Designing a minibinder against Haliscomenobacter monoacylglycerol lipase

The target is monoacylglycerol lipase from Haliscomenobacter.

Target sequence: MPAPRTLYLNTSDNVNLRCLVWDHVEPRAVIALVHGMGEHCARYTHVADYFNQQGYALMAYDQRGHGESGGPRGHSPSFDALLDDLALFLRKVEKEYPNTPIVLYGHSMGGNVVLNYTLRRKPAIRGLVASSPWIELAFAPPAWKVSAGRWLKVLIPKLSMLNELDIKFISRDPQVVAAYQKDPLVHTRITPSMGYEMMQAASWLNTFVGEMPVPTLLFHGTEDGLTSHLASRAFAQRVQGPLTFVEYQGLYHETHNEPEKAEVLARINAWLDEIL

Starting binder sequence: KKYEIIFTLRPISSKKLSPAEEKRAELIAAVFAKLLAEIADEGDEKGLKYFASLAKDYFKDSYDLELDIERIEIDD

Predicted complex (target, then binder):
């Protein structure tokens, strides 16, 4: 598979966003992908290659504070800044592939972002894929971390802190965990501003009642130690509209990087066939 | 068990802080001390070590101040 094209977007607050494009001639749709906390979009090369072979173009960006994009590591000044970045990215997707359906695909923190974006801004997309979305953490953060986020966001919102995610839960495949640890573009940092804003955005999803405006595929591994599959199940039960919920028994957080990843990707593709 | 956290901030160099910088440093120190006491009250010794180190680095890097931390056990 050829290497992806690199593009850059500059936000209104002067953050440079690195984008990767896996081109396809006359694609069935463009998959617009949003990665999770601490990672970057190049970690999805095998996902992009799979969908490229199925007749899709795929575009992704490193979110602010991640990968080769600008901003302090793991920082955003607000949740709206993350949504505005996605809006800017989707305008670029439309320019690169005019008159082509767009399917939005977010994992973890990116799952939270794409769900919030779709529910709040109702974009002209064909469908939505939410992978292990951050609706609720799979663990109770200690009270002092909640206090720290609340107080330090006000006083030193850019303080670089460890995100304290237990990376053993990203995949049962030890080679995936080892590669994550060795990846120089992966970080374990978060700021009080980012942490607070993400918790508020997750709480909003966790209490949301309403209708999904587009066909939605939501899936989660049942042994995810980072984000709660039970919160995903409860979300699916609360919302109206065309939503398919899949639980992957025994899988950890990055289902697309689990030993069963071929099954996970094939299920997404089958769902895409249904909605396109 | 309950704890109080006492911060002592000392200059590392001869660089002087403005009154506004000094007031801000004192406010942030009070918040850090309160948070460290919460961690100590929860019995999270690993978290306490981490957050204490974070506070020390912050004051060194942002204000050129050395932070000494004293933990005092109190009756609850």

Nothing here is measured in a lab: every structure and every outcome is a computer prediction.

1. Mutating Ile39 to Ala, in the binder's first helix, increases predicted affinity over the starting design. Both side chains rest against the target's Trp144. With alanine in place, binder Asp44 also packs against that tryptophan, while binder Glu38 loses its hydrogen bond to target Ser147. The smaller side chain probably leaves more room for the bulky indole ring. This variant becomes the running best.

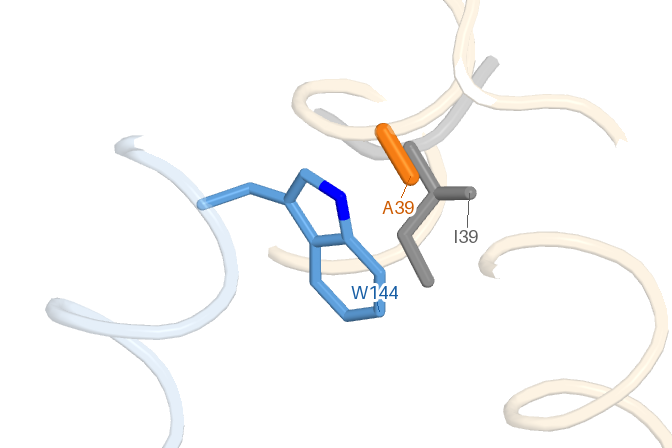
Ile39 to Ala, with the old side chain in gray, the new one in orange and the target's Trp144 in blue. Only one of the repeated predictions is pictured each time, with dashes for its possible hydrogen bonds; the text counts only contacts that most of the models share.

2. With Val31 to Ile and Ala39 to Thr, both in the first helix, the binder is predicted to bind much more weakly. Position 31 keeps target Leu155 but trades Trp151 for Leu152. Thr39 still touches target Trp144, yet binder Glu42 and Asp44 stop packing against that ring, and binder Tyr58 loses target Leu159. A branched residue at 39 may crowd the tryptophan, although either mutation could be responsible. Neither is kept.

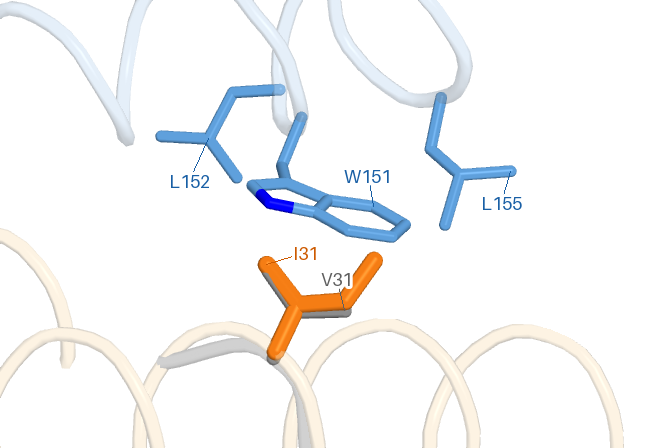
Val31 to Ile beside the target's Trp151, Leu152 and Leu155.

3. Ser13 to Asp in a binder loop, together with Ala33 to Ser in the first helix, leaves predicted affinity about the same. Neither position has a lasting contact with the target before or after, which may be why more polar side chains are tolerated. Binder Phe32 picks up target Leu152 without evident benefit, and the running best stands.

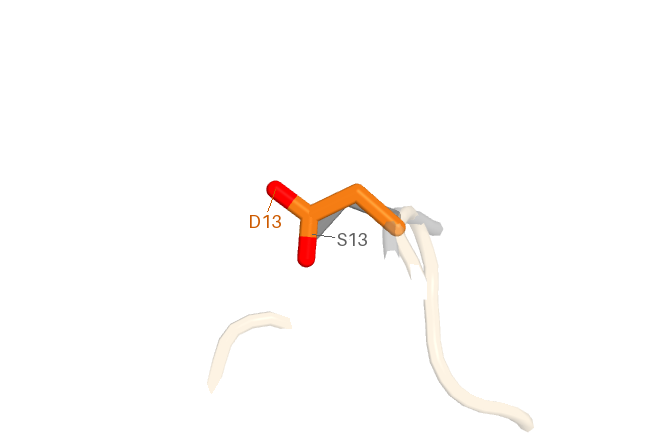
Ser13 to Asp, with no target residue near enough to show.

4. Predicted affinity decreases when the first helix carries Leu27 to Tyr and Ala39 to Ile. Tyr27 lies against target Leu155, as the leucine does. The contact changes of trial 1 are reversed: binder Glu38 regains its hydrogen bond to target Ser147, and binder Asp44 no longer packs against target Trp144. Binder Glu42 also loses a hydrogen bond to the backbone of target Ala143. This fits a preference for alanine at 39, though Tyr27 may contribute. Both mutations are dropped.

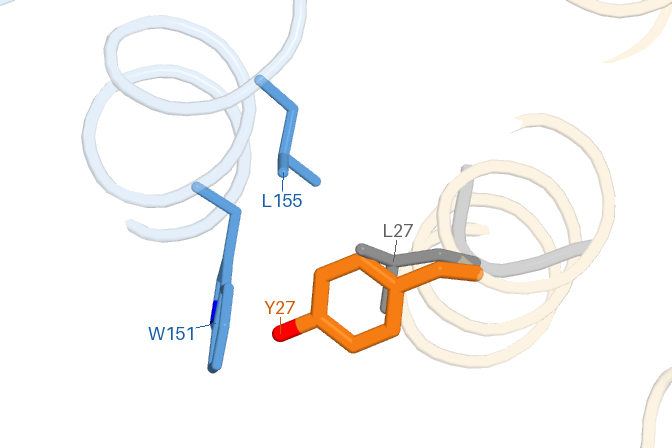
Leu27 to Tyr near the target's Trp151 and Leu155.

5. The single mutation Phe51 to Trp, in the binder's second helix, decreases predicted affinity sharply. Phenylalanine sits among the target's Trp144, Ala148 and Leu152, whereas tryptophan leaves these for Met161. The first helix is affected too, as Leu35 loses target Leu152 and Glu42 loses its packing and backbone hydrogen bond with target Ala143. The larger ring apparently does not fit this hydrophobic space, so the running best keeps Phe51.

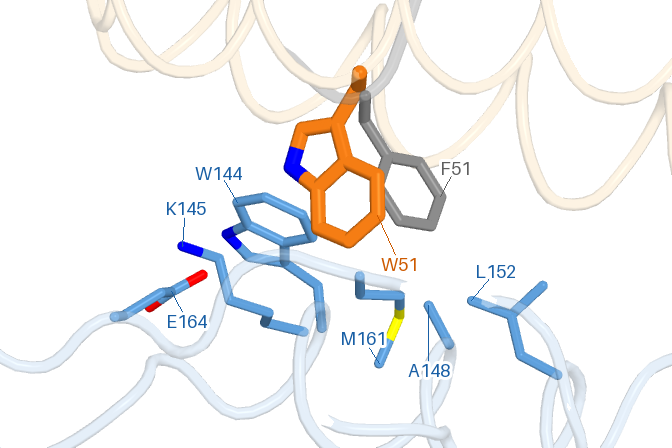
Phe51 to Trp with the target's Trp144, Lys145, Ala148, Leu152, Met161 and Glu164.

6. A variant combining Leu35 to Tyr in the first helix with Asp44 to Gln in the following loop is predicted to bind more weakly. Tyr35 keeps target Ser147 and Ala148 and reaches Trp144 and Trp151, but gives up Leu152. Gln44 touches target Pro142 instead of hydrogen bonding to Trp144, and binder Glu42 loses its bonds to the backbone of target Ala143 and Trp144. The new packing seems not to repay the lost hydrogen bonds. The pair is discarded, with the blame unassigned.

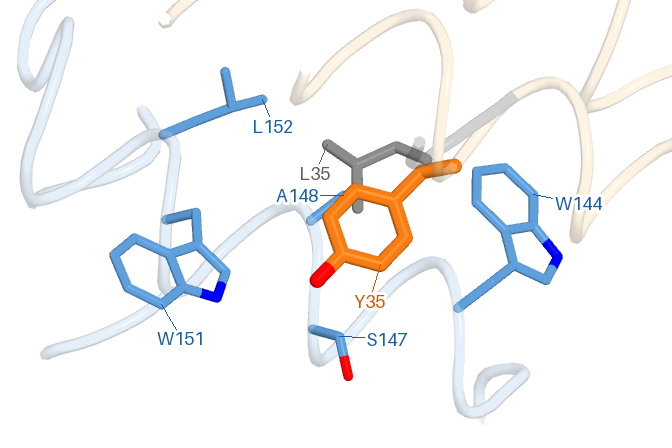
Leu35 to Tyr among the target's Trp144, Ser147, Ala148, Trp151 and Leu152.

7. A variant combining Glu38 to Gln in the first helix with Phe51 to Leu in the second is predicted to bind more tightly. Glu38 only grazes the target, while Gln38 packs against its Ala143 and Trp144 and hydrogen bonds to its Ser147. A neutral amide may suit this largely nonpolar patch better than a charge. Leu51 retains only target Trp144, but binder Val31 and Phe32 now cover target Leu152, and binder Ile28 takes over target Leu155 from binder Leu27 and Val31. The credit cannot be divided, and both mutations enter the running best.

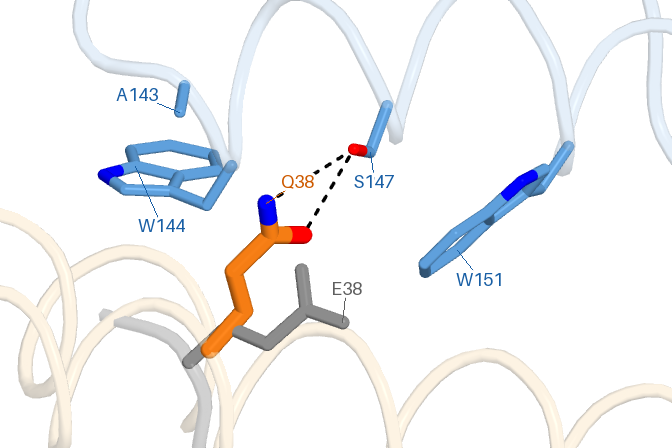
Glu38 to Gln with the target's Ala143, Trp144, Ser147 and Trp151.

8. Glu26 to Arg in the first helix and Ile74 to Val near the binder's C-terminus make no appreciable difference to predicted binding. One reverses a charge and the other shortens a hydrophobic side chain, but neither position steadily engages the target in either form. The running best is unchanged.

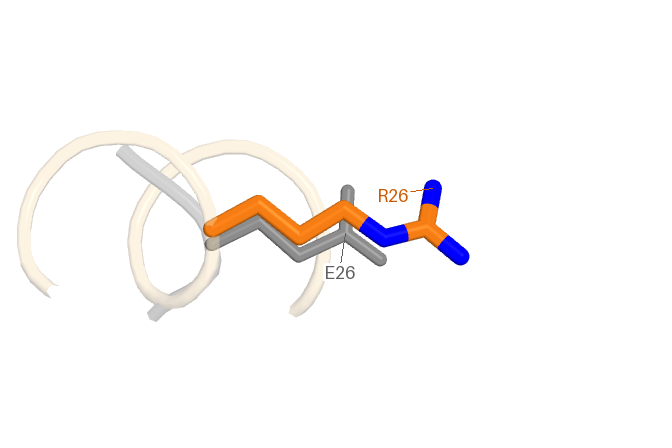
Glu26 to Arg, with no target residue within drawing distance.

9. Predicted affinity holds roughly level after Lys49 to Ala and Tyr58 to His, both in the second helix. Position 49 makes no persistent contact with the target. His58 lies against target Ile156 and Leu159 just as tyrosine does, suggesting that a smaller ring can cover these aliphatic side chains. This variant is not carried forward.

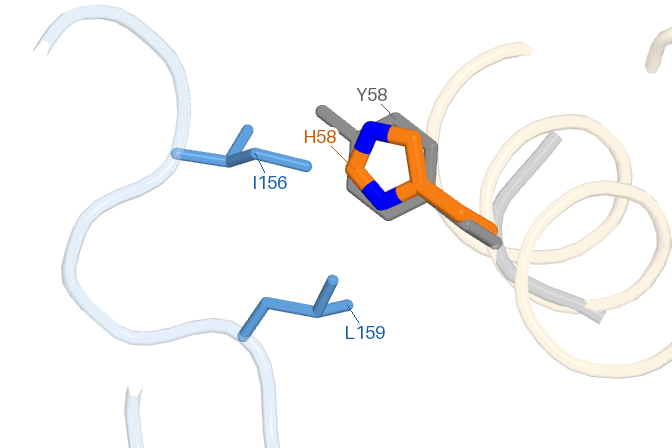
Tyr58 to His beside the target's Ile156 and Leu159.

10. Changing only Glu42 to Tyr, at the end of the first helix, gives a binder predicted to bind far more weakly. Glutamate hydrogen bonds to the backbone of target Ala143 and Trp144, at the start of a target helix, where exposed amide groups typically welcome a carboxylate. Tyrosine packs against target Pro142 and Trp144 but makes neither bond, and binder Ile28, Val31 and Lys34 lose some of their packing. Glu42 therefore looks like a polar anchor, and it stays.

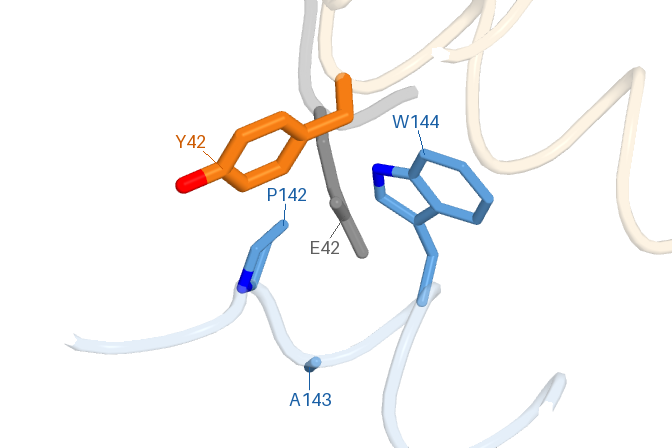
Glu42 to Tyr with the target's Pro142, Ala143 and Trp144.

11. When Tyr58 to His is paired with Asp76 to Asn, at the binder's last residue, predicted affinity is essentially unchanged. Position 76 has no stable contact with the target either way. His58 here holds target Ile156 but not Leu159, so the latter contact appears dispensable for this position. Neither mutation is adopted.

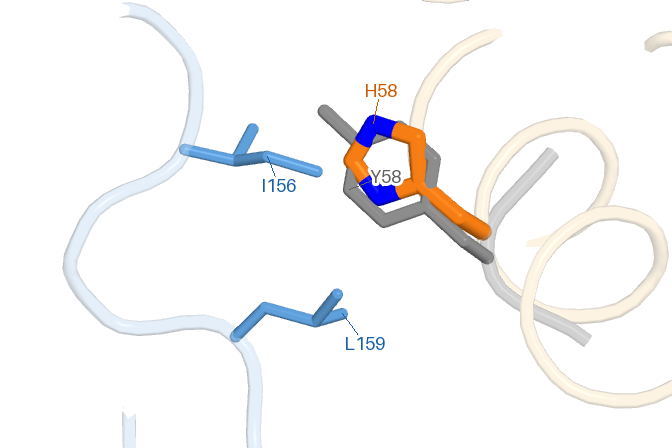
Tyr58 to His, shown with the target's Ile156 and Leu159.

12. Arg24 to Met in the first helix and Leu51 to Lys in the second bring a large decrease in predicted affinity. In the running best, Arg24 hydrogen bonds to the backbone of target Leu155, and Leu51 touches target Trp144. The variant cannot be placed reliably on the target, so its contacts are unknown. Methionine cannot donate arginine's hydrogen bond, and lysine would bring a charge into a hydrophobic area. Either might explain the loss, and both are rejected.

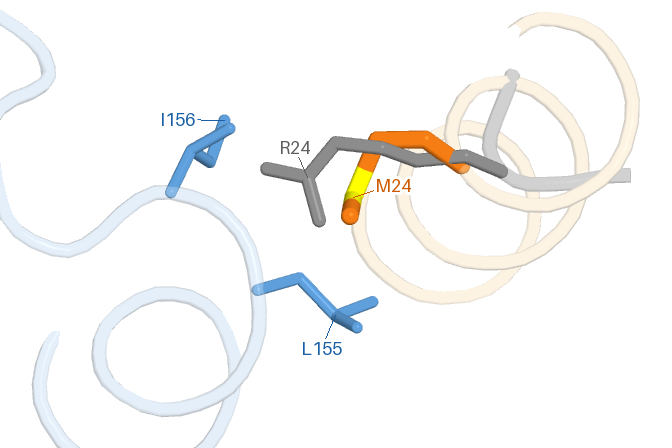
Arg24 to Met near the target's Leu155 and Ile156, with the variant overlaid on the earlier design's pose.

13. With Gln38 to Tyr alone, in the first helix, the design is predicted to bind more weakly. Tyrosine lies against target Trp144, Ser147 and Trp151 but lacks glutamine's hydrogen bond to Ser147. Binder Glu42 also loses its bond to the backbone of target Trp144. As in trial 10, aromatic packing seems a poor substitute for a well-placed polar group. Gln38 remains.

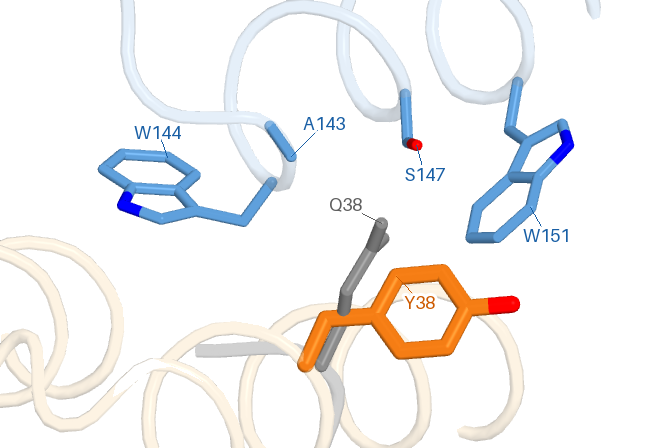
Gln38 to Tyr beside the target's Ala143, Trp144, Ser147 and Trp151.

14. Lys34 to Phe in the first helix plus Phe59 to Leu in the second yields a design predicted to bind about as tightly as the running best. Lys34 leans on target Trp151, whereas phenylalanine only brushes that residue and Ser147. Position 59 stays out of steady contact. Binder Leu27 and Val31 gain target Leu155, perhaps offsetting reduced packing on target Trp151 and a backbone bond lost by binder Glu42. The pair is set aside.

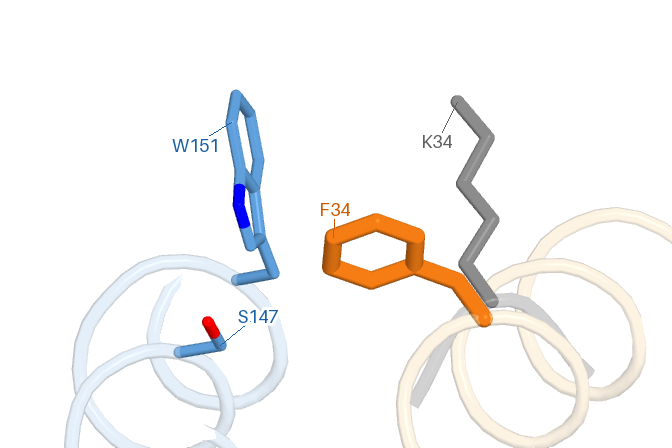
Lys34 to Phe near the target's Ser147 and Trp151.

15. The mutations Arg24 to Lys and Tyr58 to His, one in each helix, leave predicted affinity about where it is. Lysine, also a positively charged donor, preserves the hydrogen bond to the backbone of target Leu155. His58 again keeps target Ile156 while letting go of Leu159. Each replacement appears to do the essential job of the original, and the running best stays as it is.

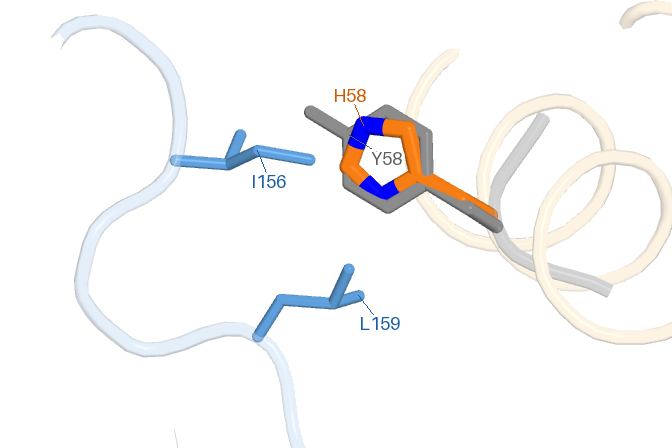
Tyr58 to His next to the target's Ile156 and Leu159.

16. Introducing Lys34 to Tyr in the first helix and Tyr58 to Leu in the second decreases predicted affinity. Tyr34 makes only glancing contact with target Ser147 and Trp151, and Leu58 hardly reaches target Ile156 and Leu159. Binder Phe32 loses target Ile156, and binder Leu35 loses target Trp151. Since a ring at 34 is tolerated in trial 14, the missing ring at 58 is the likelier cause, though it is not tested alone. Neither mutation is retained.

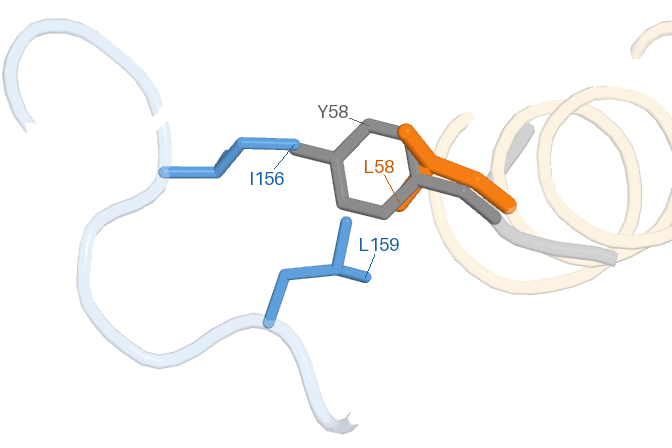
Tyr58 to Leu beside the target's Ile156 and Leu159.

17. With Phe7 to Pro in the binder's first strand and Lys49 to Ala in its second helix, the design is predicted to bind more tightly. Neither position has a lasting target contact before or after, and binder Lys34 actually loses its packing on target Trp151, so the contacts do not explain the gain. Ala49 brings no benefit alongside His58 in trial 9, which hints at a role for Pro7 without isolating it. Both mutations join the running best.

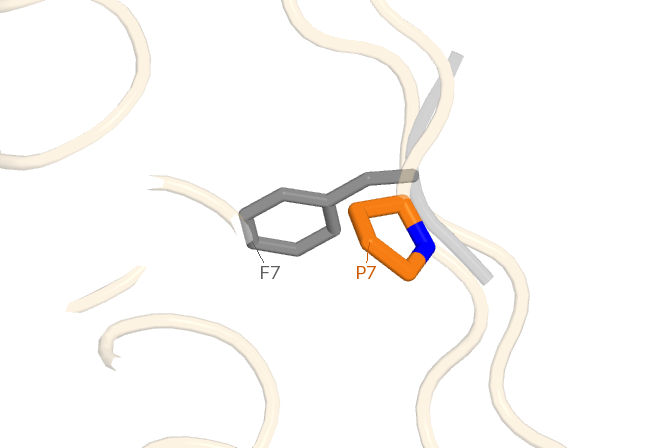
Phe7 to Pro, with no target residue close enough to appear.

The design from trial 17 is the best overall. It carries Phe7 to Pro, Glu38 to Gln, Ile39 to Ala, Lys49 to Ala and Phe51 to Leu. Its interface is modelled with confidence, and it is predicted to bind far more tightly than the starting design.

Final binder sequence: KKYEIIPTLRPISSKKLSPAEEKRAELIAAVFAKLLAQAADEGDEKGLAYLASLAKDYFKDSYDLELDIERIEIDD

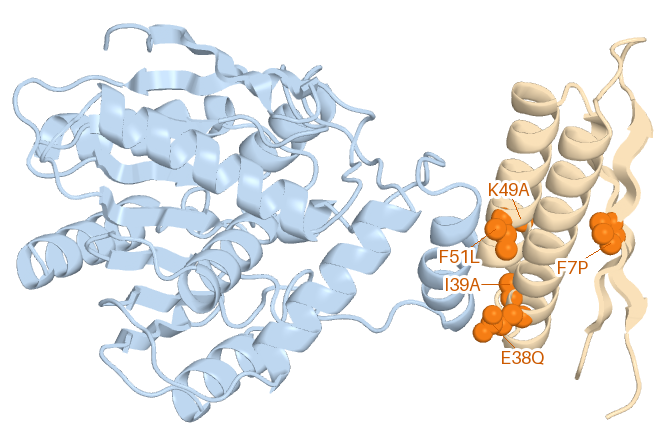
The whole final complex, with the target in pale blue, the binder in pale orange and the side chains that differ from the start as orange spheres.

Against this target, the predictions favor two binder helices covering a hydrophobic surface. From the first, Leu27, Ile28, Val31, Phe32 and Leu35 cover the patch around the target's Trp151, Leu152, Leu155 and Ile156. From the second, Tyr50, Leu54 and Tyr58 meet the target's loop from Ile156 to Leu162, with either tyrosine or histidine serving at 58. Beside target Trp144, modest nonpolar side chains fare best: alanine at binder position 39, and leucine at 51 when accompanied by Gln38.

The predictions also favor keeping the hydrogen bonds around this surface. Binder Glu42 holds the backbone of target Ala143 and Trp144, binder Gln38 bonds to target Ser147, and binder Asp44 bonds to target Trp144. Arginine or lysine at binder position 24 reaches the backbone of target Leu155. The clearest things to avoid are tryptophan at 51 and tyrosine at 38 or 42, each of which lowers predicted affinity by itself. Paired mutations warn, less certainly, against branched residues at 39, a charge at 51, and losing the hydrogen bonds at 24 and 44 or the ring at 58.